# Mutating a minibinder against a Mesorhizobium antitoxin

The target, an antitoxin from Mesorhizobium: MSVISSVEFQRNFGLYQDKALAEPVIISKNGRERLVLLSVDEYQRLKAHRDGTSAGPENAAPPALQSTAHFSLKNQIPTEPLRELLSHFHSIKSAFVYGSVAKGTDTERSDIDLMVVGDNLNLSELYSAAQNAELRLGRKVSPTFLSPEEWQRKASQKGSFVRKVSTLPKIFLIGSEKDLQAWASKN

The starting binder, 64 residues long: SRKITIRNFKTGEEKEITEKQFFSFLDKADRAVFIMGKDLKTFRLYDDYKGAYYPEEYRIKIEN

Backbone model:
Amino acid sequence: MSVISSVEFQRNFGLYQDKALAEPVIISKNGRERLVLLSVDEYQRLKAHRDGTSAGPENAAPPALQSTAHFSLKNQIPTEPLRELLSHFHSIKSAFVYGSVAKGTDTERSDIDLMVVGDNLNLSELYSAAQNAELRLGRKVSPTFLSPEEWQRKASQKGSFVRKVSTLPKIFLIGSEKDLQAWASKN
Amino acid sequence: SRKITIRNFKTGEEKEITEKQFFSFLDKADRAVFIMGKDLKTFRLYDDYKGAYYPEEYRIKIEN
């Protein structure tokens, strides 16, 4: 698996396109791995493995692909401090991470986009918990708070932010996709 | 220099940018996945753009 600088990538774009047919090309910026160039076939294999759509051992990623996944996705997801902090708020019915972290395209400087759905949320305490998480993680946490009614209403509105988020990858900290779908189907 | 067309996935609107603009965009992204199509000229770019729609929001075609 090739790891190259952003400058090298830009200067030799055609070369690294050809290399990407055989294996992923990782592009670093300031010593940090930021970009991944993939063939469409490699992306589909990564996506199927990450989504867990098959449970059999024949769906295990190849060693090179596993190295890319270890680097880019699973070991870089900063969910544990958030899950722990949010678990103390029993008013939360669902909480999930979306955006670059959930897509696996985040960096150590990316904001962590957090959606929290619940009734009678104590917003001042939740904002304080989010700020505590920021200090522990060294990354900004950008929370959005909605009631289940607000989620249902906005998720049914074409073009809304909530509707768009509802179709994007999510990492659930509390609850599941089933909870969100139940509220959206109520009207 | 090469022509680079980006297409908004949601609206279908297309915009032509320079190579410099394209690589400047990549340099501003904190993390991105750059998926090369079988024609070796069409790319899907997923970035950490906040408030972005679907992960397939940008499709990029590079022509000689």

The binder's third strand pairs with a target strand, running from Arg34 toward Val40, through backbone hydrogen bonds. Alongside it, the binder's helix meets target Ser6, Phe9, Gln10, Lys29 and Leu35, while binder Phe43 and Ile62 cover target Phe13.

Every structure and binding outcome here is predicted by modelling, not measured. Each variant is compared with the parent sequence, meaning the best design so far.

## D47R + Y53P

The D47R + Y53P variant is predicted to be a much stronger binder than the starting sequence. Binder position 47 has no stable target contact before or after, and Pro53, replacing an unengaged loop tyrosine, only grazes target Lys74. However, the binder shifts, bringing its Phe23 onto target Phe13 and its Arg31 onto target Phe71. The benefit may therefore be indirect. Both mutations carry forward.

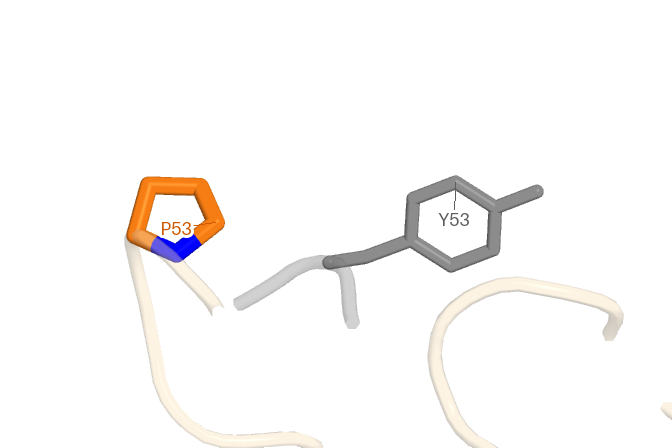
Y53P with the old binder overlaid on the new pose, the old side chain gray and the new orange; target residues, blue elsewhere, are too distant to appear. Each close-up shows one of several predicted models, with close polar atoms joined by dashes; only those that persist from model to model count as bonds in the text.

## F34W + L45V

Against the parent sequence, the computed outcome of F34W + L45V is negative for binding. Binder Trp34 keeps the strand pairing but trades target Phe13 for Leu35, while Val45 loses a light contact with target Leu35. Tryptophan may be too bulky here, though either mutation could be responsible.

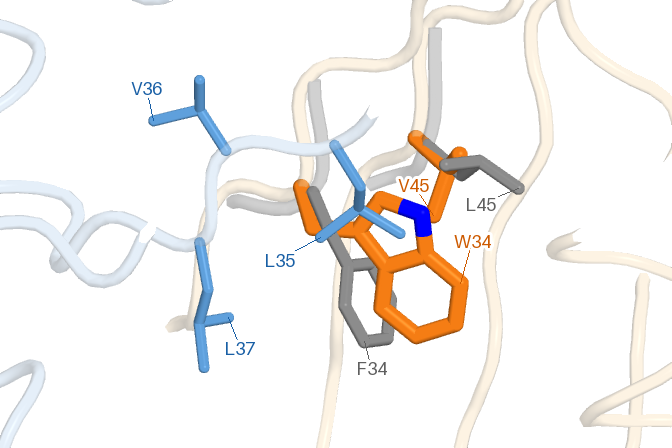
F34W + L45V beside target Leu35, Val36 and Leu37, with the old binder overlaid on the new pose.

## M36V + P53W

M36V + P53W renders the binder far less potent in predicted binding. No reliable complex emerges, so only the old contacts offer clues. Binder Met36 pairs with the backbone of target Leu38 and Val40 and reaches target Gln17 and Leu21, which a short valine may be unable to do. Losing the loop's rigid proline could also matter.

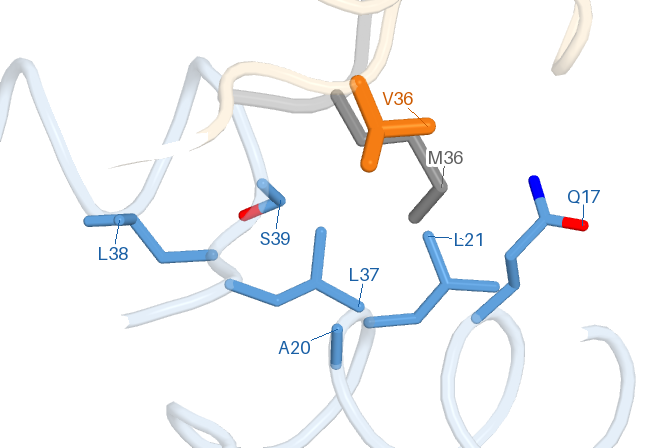
M36V placed on the parent's pose, near target Gln17, Ala20, Leu21 and Leu38.

## D27Q + F34N

In this binder, D27Q + F34N is expected to reduce binding sharply. The variant cannot be placed with confidence. In the parent, binder Asp27 hydrogen-bonds to target Ser6, and Phe34 lies against target Phe13 and Leu37. A polar asparagine plausibly suits that greasy patch poorly, but its effect is not isolated.

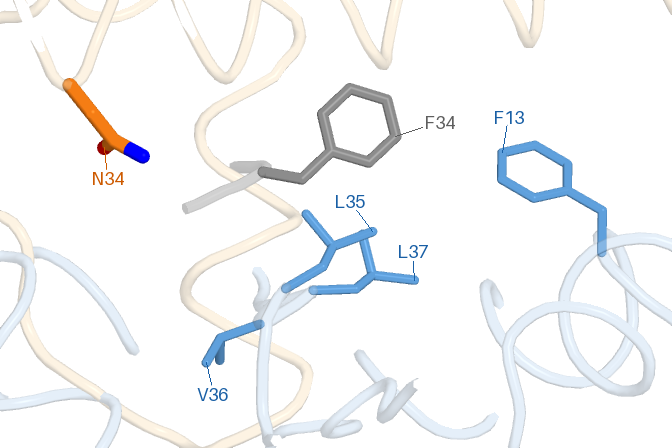
F34N placed on the parent's pose, among target Phe13, Leu35, Val36 and Leu37.

## R31L + D48H

The binder bearing R31L + D48H performs like the parent sequence in the prediction. Binder Leu31 replaces a hydrogen bond to the backbone of target Ser67 with broader packing, and His48 reaches target Phe71. Meanwhile, binder Asp27 releases target Ser6 and binder Phe43 leaves target Phe13, so gains and losses may cancel. Neither mutation is kept.

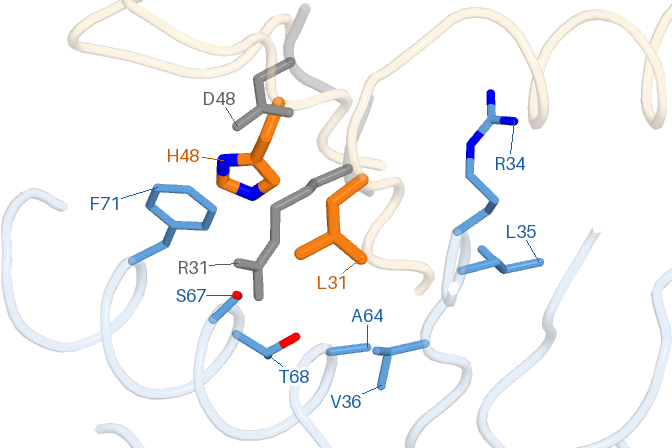
R31L + D48H near target Arg34, Ala64, Ser67 and Phe71, with the old binder overlaid on the new pose.

## F34L + D48L

The F34L + D48L variant is a stronger predicted binder than the parent sequence. Binder Leu34 gives up target Phe13 but retains target Leu37 and the strand pairing. Binder Leu48 offers target Phe71 a nonpolar surface where aspartate had no lasting contact. Binder Asp30 also gains a salt bridge to target Arg32, although binder Arg31 now sits near that same positive charge. The added packing and ion pairing may explain the gain, and both mutations join the parent sequence.

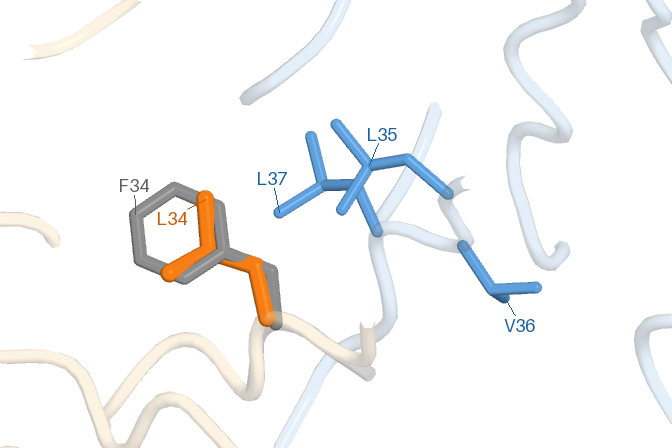
F34L beside target Leu35, Val36 and Leu37, with the old binder overlaid on the new pose.

## V33Y + L34V

Computed against the new parent, V33Y + L34V is negative for binding. Binder Tyr33 keeps valine's contacts with target Thr68 and Phe71 and adds hydrogen bonds to target Ala64 and Ser67. Binder Val34 preserves the strand pairing. These local contacts do not explain the decline, though the loss of the salt bridge to target Arg32 may contribute.

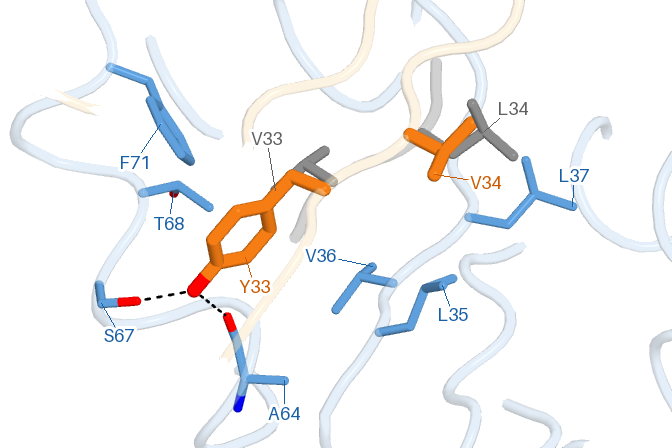
V33Y + L34V with target Val36, Leu37, Ala64, Ser67, Thr68 and Phe71.

## F22R + D27Y

F22R + D27Y is predicted to make the binder less potent at binding the target. Binder Tyr27 spreads over target Ser6, Ile27, Lys29 and Leu35, sacrificing aspartate's hydrogen bond to Ser6 and salt bridge to Lys29. Binder Arg22 still meets target Phe13, but binder Ile62 loses contact with that ring. A charged side chain may disturb this hydrophobic cluster.

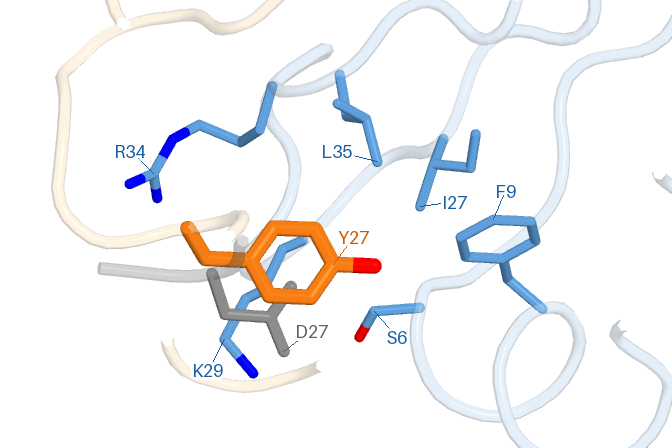
D27Y among target Ser6, Ile27, Lys29, Arg34 and Leu35.

## T11F + F43E

In this binder, T11F + F43E greatly reduces modelled binding. Binder position 11 loses its backbone hydrogen bond to target Glu177. Binder Glu43 no longer covers target Phe13 and only brushes Gln17. The pose also moves, costing the binder's helix contacts with target Ser6, Lys29 and Leu35. Putting a charge in place of a ring is a likely cause, though both mutations remove an interaction.

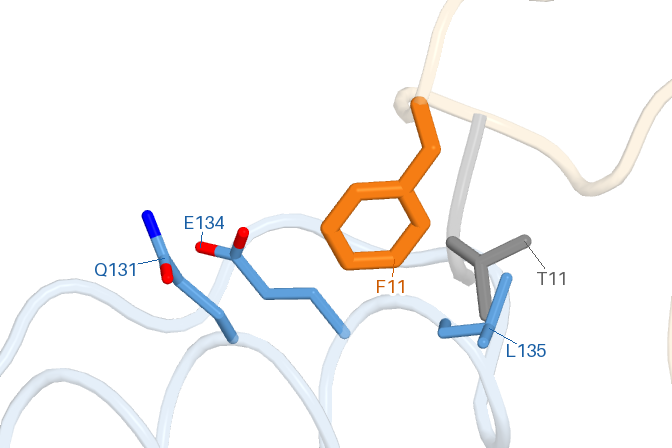
T11F near target Gln131, Glu134 and Leu135, with the old binder overlaid on the new pose.

## G12L + D27Y

The binder bearing G12L + D27Y is predicted to perform like the parent sequence, which stays in place. Binder Leu12 loses glycine's faint contact with target Ser176, and Tyr27 again exchanges polar bonds to target Ser6 and Lys29 for packing. Since tyrosine appears tolerable here, F22R becomes the likelier cause of the decline with F22R + D27Y.

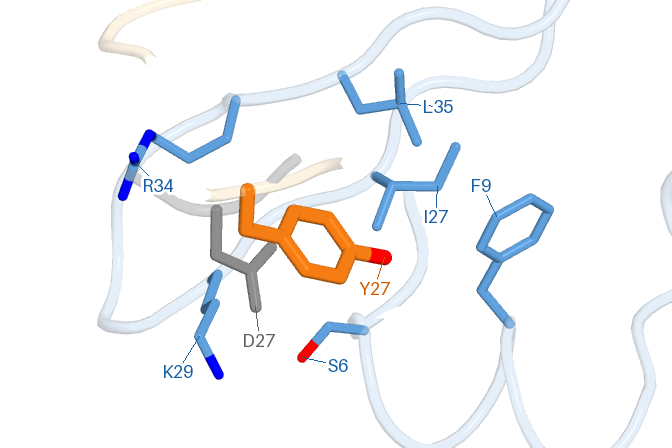
D27Y surrounded by target Ser6, Phe9, Ile27, Lys29, Arg34 and Leu35.

## F9Y + F22W

The F9Y + F22W variant is computed to be a weaker binder than the parent sequence. Binder Tyr9 turns a glancing contact with target Phe172 into packing and a backbone hydrogen bond, and also reaches target Thr79 and Ile171. Binder Trp22, however, scarcely meets target Phe13, on which phenylalanine rested. That loss may outweigh the gains in the loop.

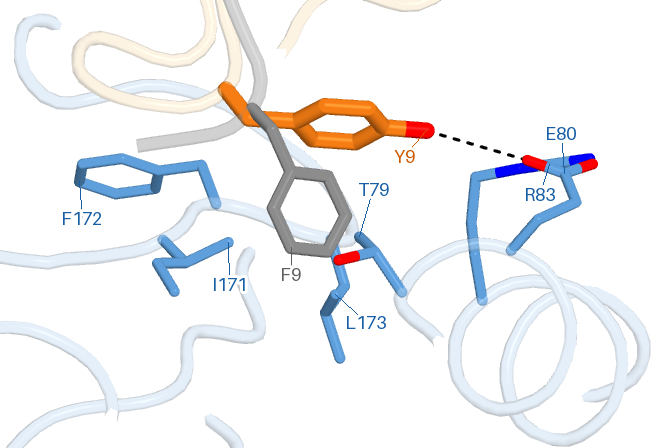
F9Y near target Thr79, Ile171 and Phe172.

## V33M + Y54A

Compared with the parent sequence, V33M + Y54A comes out flat for predicted binding. The longer binder Met33 leaves target Phe71 but adds target Val36, Leu38, Tyr43 and Ala69. Binder Ala54 loses tyrosine's contact with target Gly104 and only skims Asn75. The changes may offset each other or both matter little, and neither is retained.

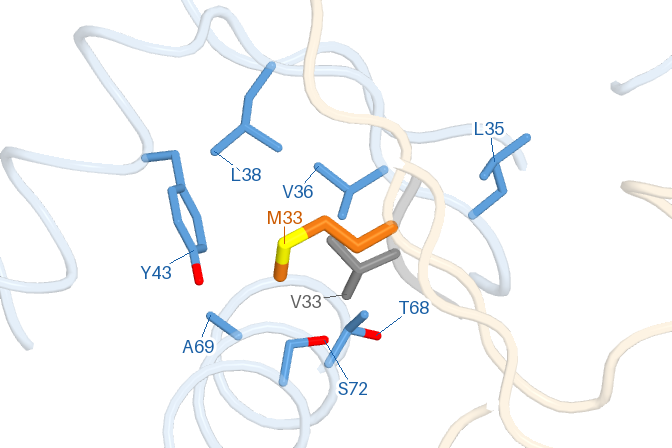
V33M among target Val36, Leu38, Tyr43, Thr68 and Ala69.

## F9S + Y46H

F9S + Y46H leaves the binder neither more nor less potent in modelled binding. Binder Ser9 drops the light contact with target Phe172. In a shifted pose, binder His46 hydrogen-bonds to target Ser72, replacing tyrosine's marginal contacts with target Tyr43, Asn75 and Gln76. Neither original ring seems essential, but the parent sequence stands.

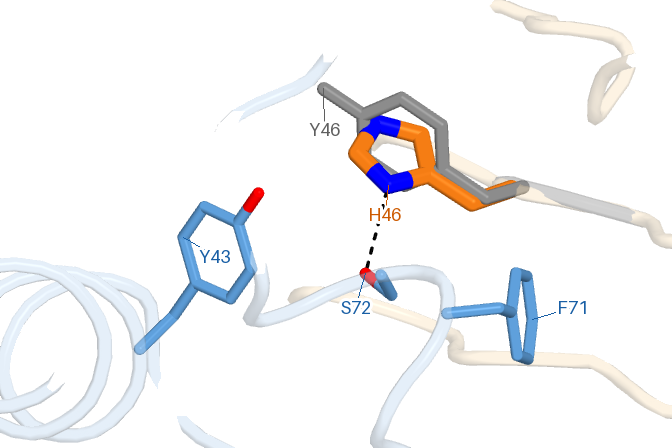
Y46H near target Tyr43, Phe71 and Ser72, with the old binder overlaid on the new pose.

## F9Q + R59H

In this binder, F9Q + R59H does not appreciably alter predicted binding, and it is not carried forward. Binder Gln9 gains a backbone hydrogen bond to target Phe172, while position 59 stays unengaged. With both serine and glutamine tolerated at position 9, F22W looks the more probable liability in F9Y + F22W.

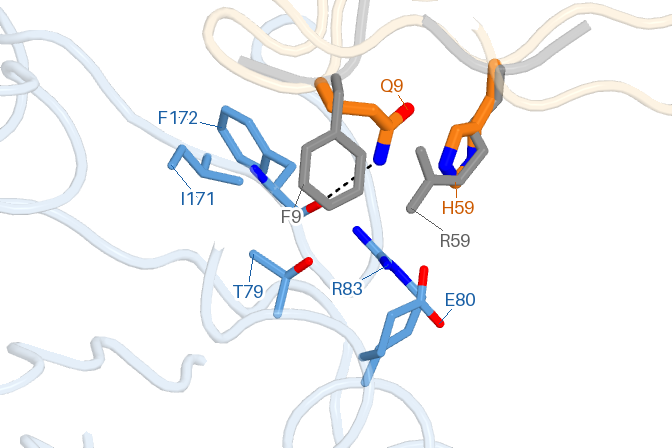
F9Q + R59H with target Thr79, Glu80, Arg83, Ile171 and Phe172.

## V33A + I35E

The binder bearing V33A + I35E is predicted to fall far short of the parent sequence, and its placement is uncertain. In the parent, binder Val33 rests on target Thr68 and Phe71, and binder Ile35 on target Val40 and Tyr43. Shrinking one and charging the other probably undermines this nonpolar face of the pairing strand.

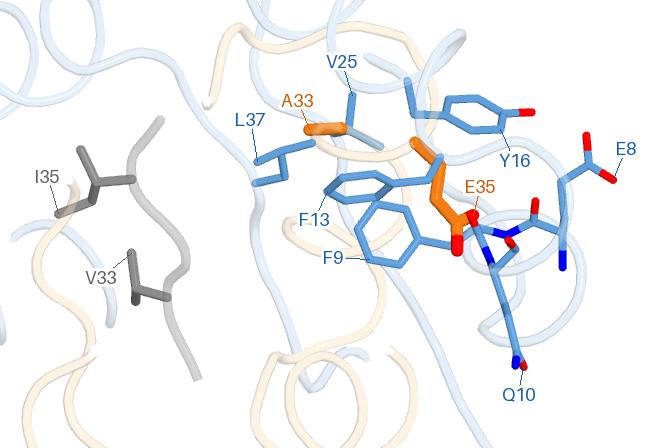
V33A + I35E placed on the parent's pose, with target residues including Phe9, Phe13, Tyr16 and Leu37.

## The final design and what the target favors

The best design overall carries F34L + D47R + D48L + Y53P and is predicted to bind far better than the start.

Its sequence: SRKITIRNFKTGEEKEITEKQFFSFLDKADRAVLIMGKDLKTFRLYRLYKGAPYPEEYRIKIEN

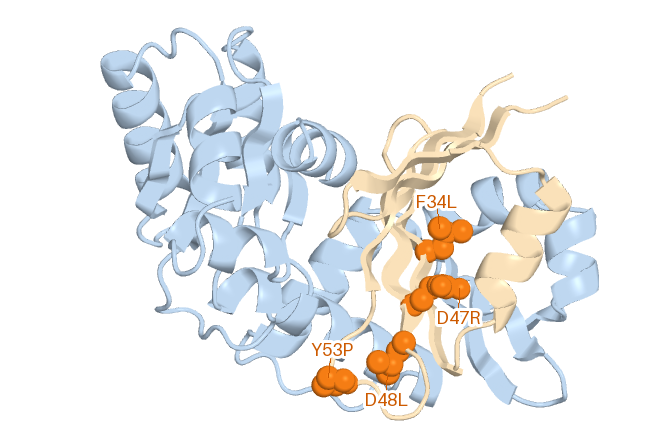
The final complex, with the target pale blue, the binder pale orange and the side chains that differ from the start as orange spheres.

The predictions favor backbone pairing between binder residues 32 to 36 and the target strand, supported by nonpolar side chains. Valine or methionine suits binder position 33, while Leu34 meets target Leu37, Ile35 meets target Val40 and Tyr43, and Met36 reaches target Gln17 and Leu21.

They also favor hydrophobic cover for two target rings: binder Phe22, Phe23, Phe43 and Ile62 around Phe13, and binder Val33, Leu48 and Pro55 around Phe71. Binder Asp27 and Asp30 complement target Lys29 and Arg32, although tyrosine can apparently serve at 27. Binder Arg47 and Pro53 are favored as a pair despite little direct contact.

The likely things to avoid, all inferred from paired mutations, are polar or charged residues at binder positions 34, 35 and 43, tryptophan or valine at 34, arginine or tryptophan at 22, and shorter side chains at 33 and 36. Extra contacts alone do not ensure better predicted binding.